Target, a DUF4440 domain-containing protein from Bacteroidota: METPTKITPQQIEEQEAILLQAMQTSNVALLDKLIHPQLQFTIPTGQVVSKAMDLEGYRSGNMTIESMAPSEQQIQIIGESAVVTVKIDMKGVFLGQPFQGLFRFTRFWKLIDNQWQIVGGSSVQINA

Starting minibinder: SAEDAADARIVGLGALEFLILDTVIEQLREQLRAAAGAPEAVRRRIRRQLERHQRRLQRALRFLRREQEAEDRRTGRGPRRQ

Backbone model:
């Protein structure tokens, strides 16, 4: 029996895992497929970053991500959209400076032409 | 164009880089405070790193503003050279 296609939280879990690996490895080609052209991402300073600026950040070579450890992932399916919140413990090096931080990301995914794409989000640093 | 030349000298940051840069700045501030009794050479190195990253943040925020102004021009909303 063929399994009918439907929207499930497992689809978003898979997309989130692919996304974190792409972020960690600066895989711009994959990020380009996962991010919608009209992305609006709010950074902690209150400004909004576009897709073009976000992708250029991965091309810069400024950061090396050594680990991204997700926890407290919550996925809400709302029609053909999904809202994700996730806590990420991140370690790496930025311009020669080691860092470790704990962050909460909110991401909005939308199913467009049978592809899940990130259309918006925000992030904040949180205290452990 | 003049906009193209300015962009060639200023490199923007992506969303993840902003988050990391904020964290780096906080960590360096903590290191400088913890180094209150350290030799001046050590304190100067930490201070220089802190100032470098603070300047990087300011340049990245200015770059973000310039990108918004360029987008406004493409949509016909802004005057020449914003």
């Amino acid at each position: 029996m063929e399994t009918p296609t439907k929207i499930t939280p497992q689809q978003i879990e898979e997309q989130e895992a692919i996304l974190l690996q792409a972020m960690q490895t600066s895989n711009v080609a994959l990020l380009d497929k996962l991010i919608h052209p009209q992305l609006q991402f709010t950074i902690p300073t209150g400004q909004v970053v576009s897709k073009a600026m976000d992708l250029e950040g991965y091309r810069s070579g400024n950061m090396t991500i050594e680990s991204m450890a997700p926890s407290e992932q919550q996925i809400q399916i709302i029609g053909e959209s999904a809202v994700v919140t996730v806590k990420i413990d991140m370690k790496g090096v930025f311009l020669g400076q080691p860092f470790q931080g704990l962050f909460r990301f909110t991401r909005f995914w939308k199913l467009i032409d049978n592809q899940w794409q990130i259309v918006g989000g925000s992030s904040v640093q949180i205290n452990a | 164009s003049a906009e193209d030349a300015a962009d060639a000298r200023i490199v923007g940051l992506g969303a993840l880089e902003f988050l990391i840069l904020d964290t780096v700045i906080e960590q360096l501030r903590e290191q400088l405070r913890a180094a209150a009794g350290a030799p001046e050479a050590v304190r100067r190195r930490i201070r220089r790193q802190l100032e470098r990253h603070q300047r990087r943040l300011q340049r990245a925020l200015r770059f973000l503003r310039r990108e918004q102004e360029a987008e406004d021009r493409r949509t016909g909303r802004g005057p020449r050279r914003q």

All structures and binding effects described here were predicted, and none was measured in an experiment.

## Mutant 1

Leu16 to Phe and Leu19 to Pro, both in binder helix 2, were strongly disfavored by the calculation. In the reference (initially the starting design), Leu16 packed against target Met23, Tyr58, Met63 and Met90, and Leu19 against target Pro44, Phe103 and Phe105. The mutant could not be placed reliably on the target. Proline may have disrupted the helix, or phenylalanine crowded its site.

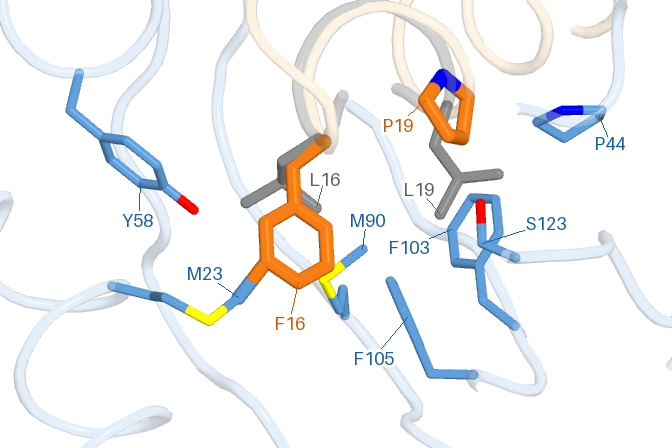
Leu16 to Phe and Leu19 to Pro near target Met23, Tyr58 and Phe103, with old side chains gray, new ones orange and target residues blue. Here and below, any dashes link polar atoms that lie close in one sampled model; the text goes by what most predictions agree on, which may be fewer bonds.

## Mutant 2

Phe63 to Met, in binder helix 3, was computed to be neutral and was not kept. The ring had rested on target Met53, whereas methionine found no lasting partner, so this contact seemed dispensable.

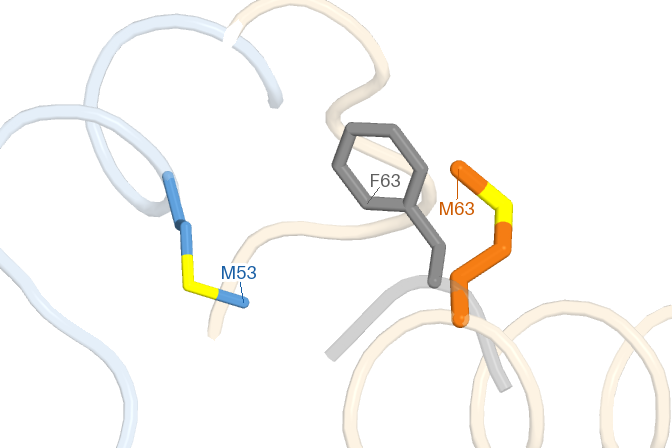
Phe63 to Met beside target Met53.

## Mutant 3

Thr23 to Arg, in binder helix 2, was favored by the calculation and gave a new reference. Threonine had hydrogen-bonded to target Gln125. Arginine reached the backbone of target Gln100 and lay against Gly101, Phe103 and Gln125, while binder Asp22 took over the bond to Gln125. A long side chain with a polar tip probably suited this strand surface because it could both pack and hydrogen-bond.

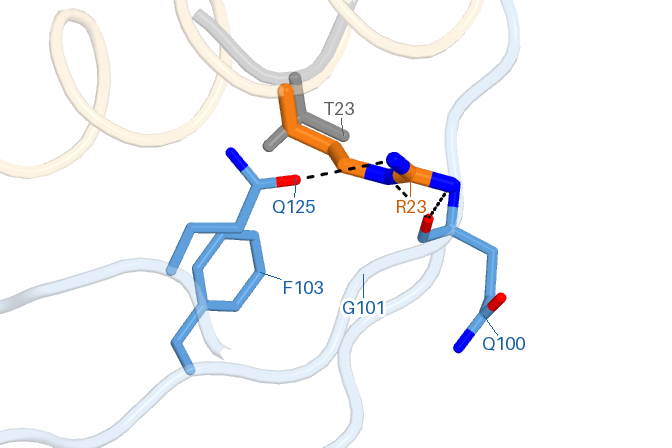
Thr23 to Arg with target Gln100, Gly101, Phe103 and Gln125.

## Mutant 4

Leu21 to Ile, in binder helix 2, made no appreciable computed difference, and the reference stood. Both isomers packed against target Phe94, which apparently accepted either shape.

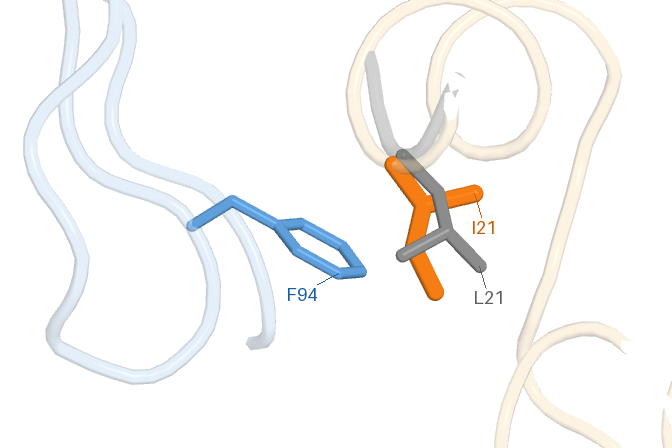
Leu21 to Ile beside target Phe94.

## Mutant 5

The calculation was indifferent to Glu26 to Asn, in binder helix 2, and it was not adopted. Glutamate had only grazed target Gln125, whereas asparagine hydrogen-bonded to it. Such a bond may gain little when it replaces bonds to water.

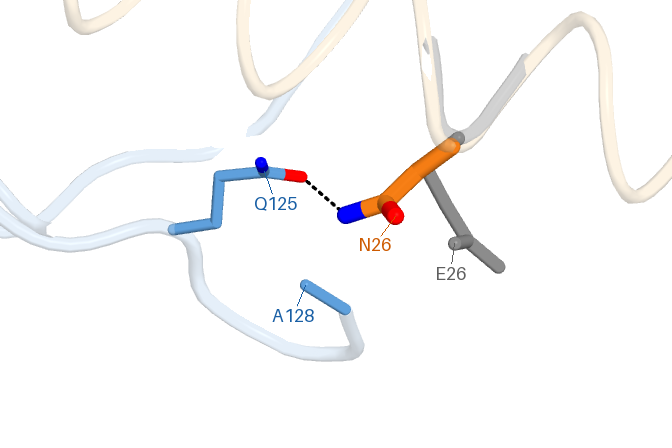
Glu26 to Asn with target Gln125 and Ala128.

## Mutant 6

Leu13 to Gln in a binder loop, with Leu16 to Ile, Glu26 to Tyr and Gln27 to Leu in helix 2, was computed to be highly unfavorable. Position 13 remained marginal, and Tyr26 bonded to the backbone of target Ala128. However, Ile16 lost target Met23, and Leu27, lacking an amide, gave up the hydrogen bonds to the backbone of target Pro98 and Gln100. Either loss could have contributed.

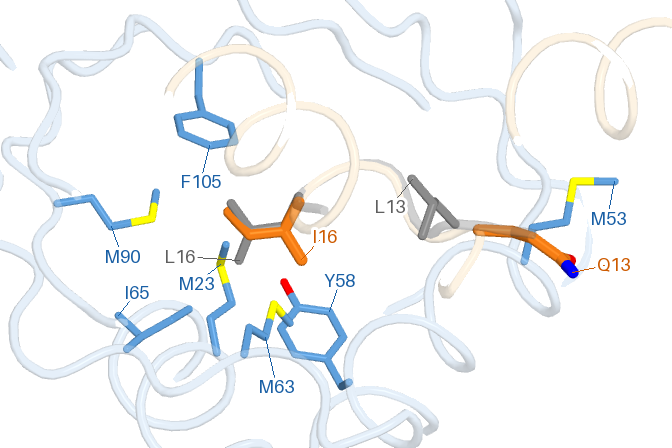
Leu16 to Ile and Leu13 to Gln with target Met23, Met53, Tyr58 and Met63.

## Mutant 7

Glu17 to His, in binder helix 2, was neither favored nor disfavored, leaving the reference in place. Glutamate had hydrogen-bonded to target Ser60 and Asn62 while packing against Gly57, Met63 and Phe94. Histidine kept that packing, added target Tyr58 and bonded to the Gly57 backbone instead. One polar arrangement apparently substituted for another.

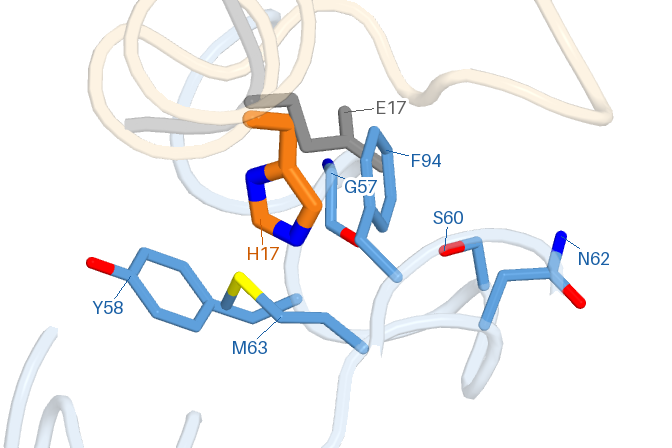
Glu17 to His with target Gly57, Tyr58, Ser60 and Asn62.

## Mutant 8

Leu13 to Phe in the binder loop and Gln27 to Asn in helix 2 were together disfavored by the calculation. Phe13 reached target Phe94, where leucine had made only glancing contacts elsewhere. Asn27 lost glutamine's bonds to the target backbone and its packing on target Phe99, probably because it was too short.

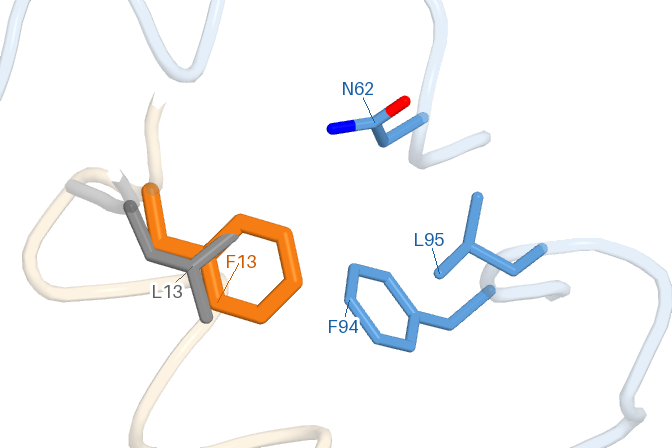
Leu13 to Phe with target Asn62, Phe94 and Leu95.

## Mutant 9

The calculation strongly disfavored Leu16 to Gly with Leu21 to Tyr, both in binder helix 2. Tyr21 still lay against target Phe94, but Gly16 had no side chain to fill the site lined by target Met23, Tyr58, Met63 and Met90. An empty hydrophobic site and a more flexible helix were plausible causes, although the tyrosine could not be cleared.

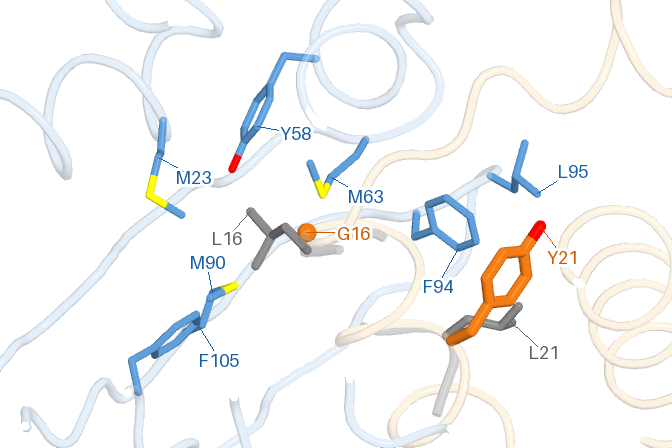
Leu16 to Gly and Leu21 to Tyr with target Met23, Tyr58, Met90 and Phe94.

## Mutant 10

Asp22 to Leu in binder helix 2, with Arg56 to Val in helix 3, was computed to be favorable, and both were carried into the reference. Position 22 traded its hydrogen bond to target Gln125 for packing on Pro44 and Thr45, a loop whose nonpolar atoms could suit leucine. Val56 touched target Leu95, as arginine had. Binder Glu26 and Gln49 also gained bonds to target Gln125 and Gln97, respectively. Neither mutation was tested alone.

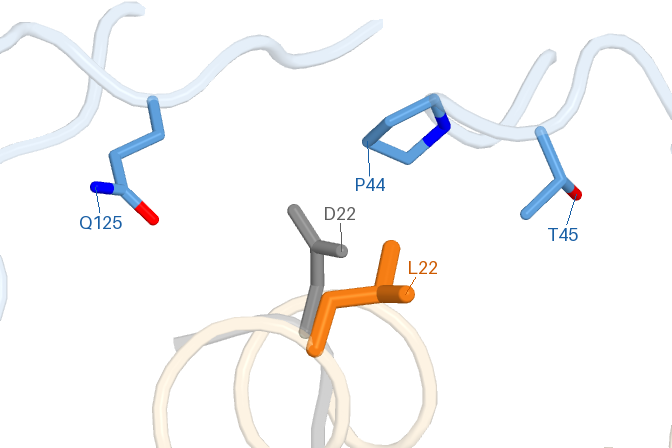
Asp22 to Leu with target Pro44, Thr45 and Gln125.

## Mutant 11

Ile10 to Glu in the binder loop, Leu16 to Met and Arg23 to Tyr in helix 2, and His53 to Leu in helix 3 were jointly computed to be unfavorable. Glu10 lost isoleucine's hydrophobic contact with target Leu95. Binder Met16 exchanged target Tyr58 for Phe105, and Leu53 touched target Leu95 instead of Gln97. Tyr23 preserved the bond to the target Gln100 backbone, but binder Glu26 and Gln27 lost their bonds to target Gln125 and Pro98. The cost could not be assigned to one mutation.

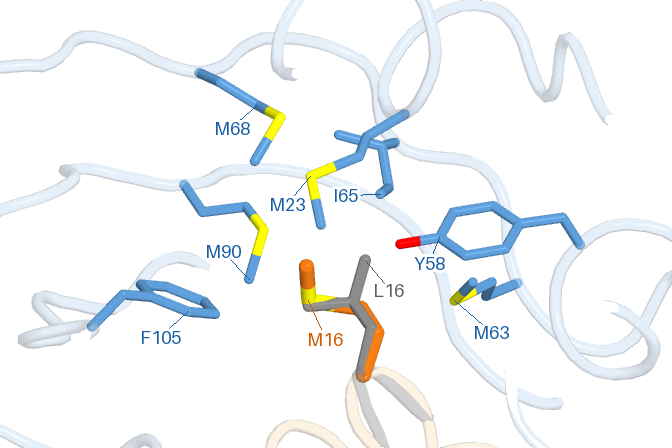
Leu16 to Met with target Met23, Tyr58, Met90 and Phe105.

## Mutant 12

Leu16 to Tyr, Ile20 to Trp and Leu28 to Asn in binder helix 2, plus Leu61 to Tyr in helix 3, were heavily disfavored by the calculation. No dependable binding arrangement emerged. Leu28 had only brushed target Gln97, and Leu61 had rested on target Thr45. Leu16 and Ile20, however, had packed among hydrophobic residues including target Met63 and Met90, where large rings may not have fitted.

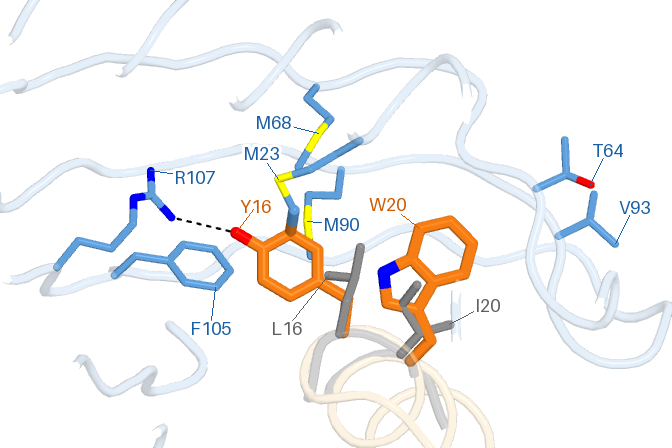
Ile20 to Trp and Leu16 to Tyr with target Met23, Met68, Met90 and Phe105.

## Mutant 13

Ala15 to Val in binder helix 2 and Gln49 to Asn in helix 3 were computed to be neutral as a pair, and neither was retained. Val15 kept alanine's contact with target Phe41 and its backbone bond to Asp54, and added packing on target Val49 and Asp54. Binder Asn49 still bonded to target Gln97. There seemed to be room for valine, with no evident reward.

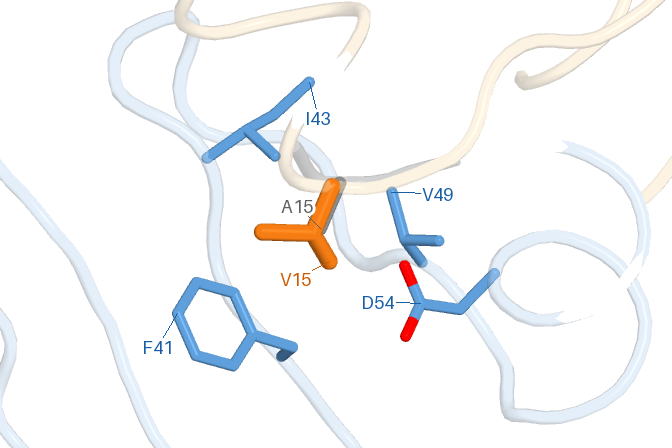
Ala15 to Val with target Phe41, Ile43, Val49 and Asp54.

## Mutant 14

Gly14 to Phe, in the binder loop just before helix 2, and Leu28 to Met, within that helix, were computed to be very unfavorable. Met28 made fuller contact with target Gln97. Phe14 pressed against target Met53, Asp54 and Glu56, where glycine had made little contact, and binder Ala15 lost its backbone bond to Asp54. The ring may have displaced the start of the helix.

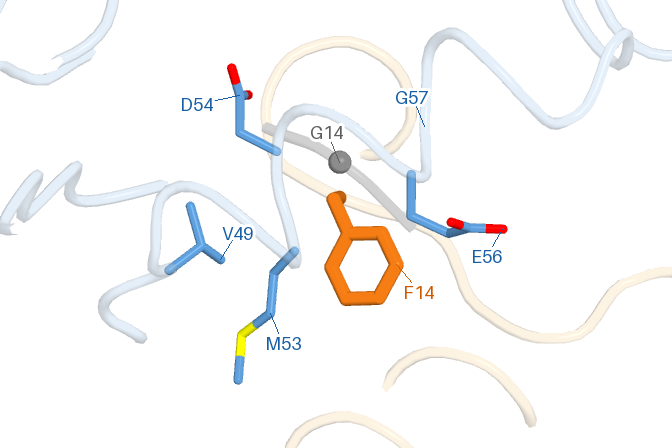
Gly14 to Phe with target Met53, Asp54, Glu56 and Gly57.

## Mutant 15

The calculation disfavored Gly14 to Gln in the binder loop combined with Glu17 to Phe in helix 2. Gln14 gained packing around target Gly57 and a bond to the Tyr58 backbone. Phe17 touched only target Phe94, giving up glutamate's other packing and its bonds to Ser60 and Asn62. Those losses, or the loss of glycine's flexibility, may have outweighed the gains.

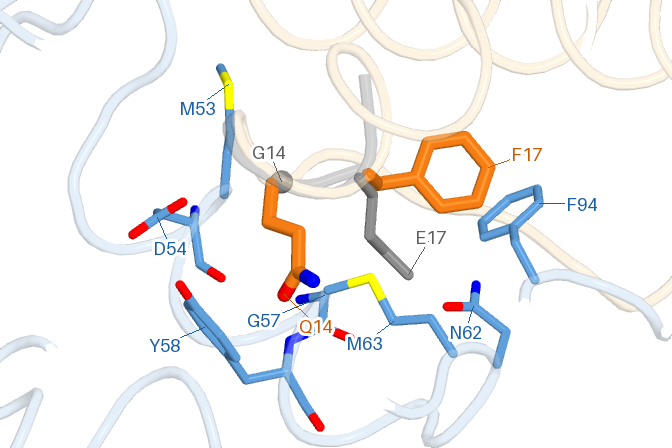
Gly14 to Gln and Glu17 to Phe with target Gly57, Tyr58, Asn62 and Phe94.

## Mutant 16

Leu22 to Phe, in binder helix 2, left the computed outcome essentially unchanged, so leucine stayed. The ring kept target Thr45 but lost Pro44, and extra bulk appeared to offer nothing against this loop.

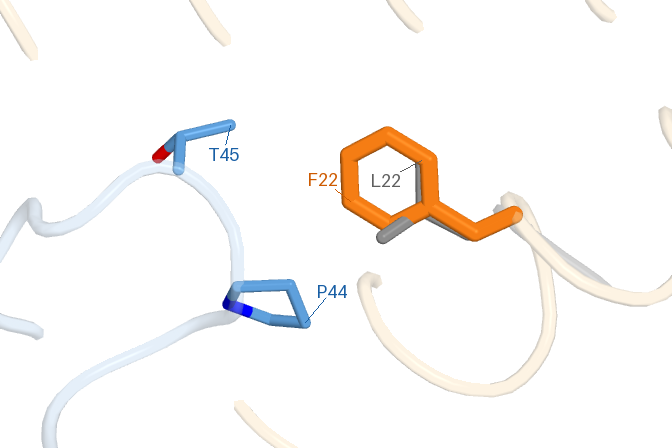
Leu22 to Phe with target Pro44 and Thr45.

## Mutant 17

Val11 to Thr in the binder loop, Leu21 to Ile in helix 2, and Arg45 to Glu and His53 to Phe in helix 3 were favored by the calculation, and all entered the reference. Positions 11 and 45 had no persistent target contact before or after, and Ile21 stayed on target Phe94. Histidine had packed on target Gln97, while Phe53 also covered Phe94 and Leu95. A nonpolar ring plausibly suited that hydrophobic patch, although its effect was not isolated.

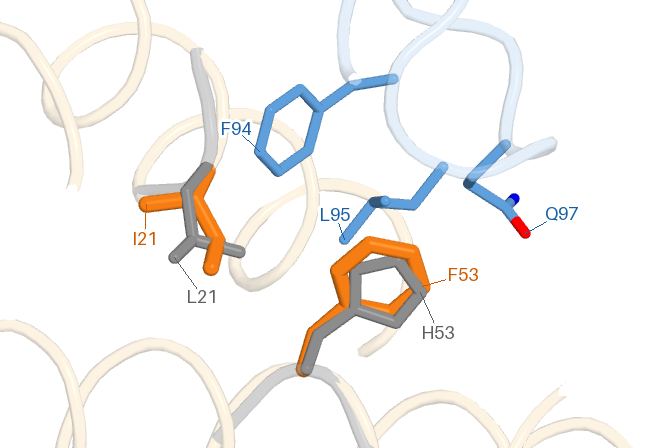
His53 to Phe and Leu21 to Ile with target Phe94, Leu95 and Gln97.

## Mutant 18

Glu17 to Met, Ile21 to Tyr and Leu28 to Tyr in binder helix 2, with Leu61 to Phe in helix 3, were computed to be strongly unfavorable. Met17 kept glutamate's packing but lost the bonds to target Ser60 and Asn62. Tyr21 remained on target Phe94, Tyr28 bonded to Gln97, and Phe61 added Gln47. Meanwhile, binder Arg52 and Val56 lost hold of target Leu95. Missing polar bonds or crowding near Leu95 could have been responsible.

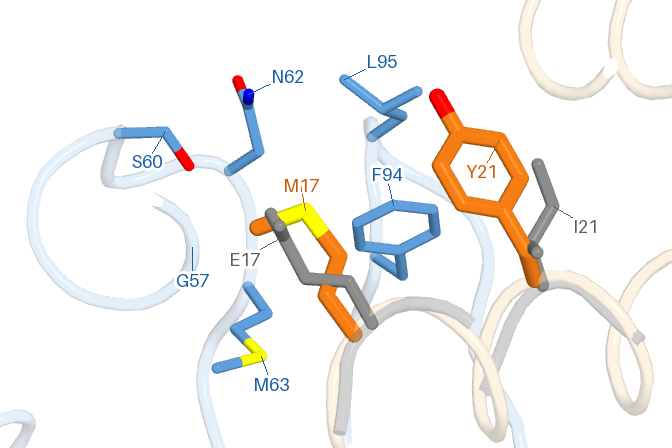
Glu17 to Met and Ile21 to Tyr with target Ser60, Asn62, Phe94 and Leu95.

## The final design

Mutant 17, which included the mutations of mutants 3 and 10, was the best overall. The calculation strongly favored it over the start and modelled its interface with confidence.

Final sequence: SAEDAADARITGLGALEFLIILRVIEQLREQLRAAAGAPEAVRREIRRQLERFQRVLQRALRFLRREQEAEDRRTGRGPRRQ

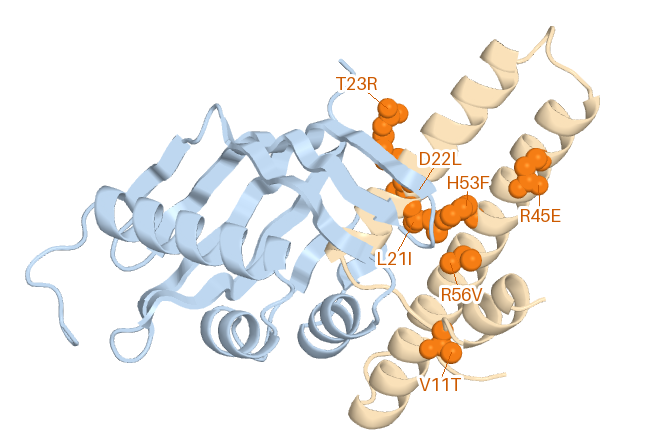
The final complex, with the target pale blue, the binder pale orange and side chains that differ from the start as orange spheres.

## What this target wants

The predictions favored a hydrophobic face on binder helix 2. Leu16 sat among target Met23, Tyr58, Met63 and Met90, flanked by binder Phe18, Leu19 and Ile20, with leucine or isoleucine at position 21 against target Phe94. Every mutant that replaced Leu16 was disfavored, though each carried other mutations.

Around this core, the predictions favored polar side chains with enough reach: Arg23 and Gln27 for the backbone around target Gln100, and glutamate or histidine at binder position 17 near target Gly57. Favored combinations also placed binder Leu22 on target Pro44 and Thr45, and binder Phe53 and Val56 around target Leu95.

Judging from the disfavored combinations, the changes to avoid were proline or glycine within helix 2, large rings at binder positions 16 and 20, tyrosine at 21, replacement of Gly14, nonpolar residues at 17, and a shorter or nonpolar residue at 27. An added contact alone did not guarantee better predicted binding.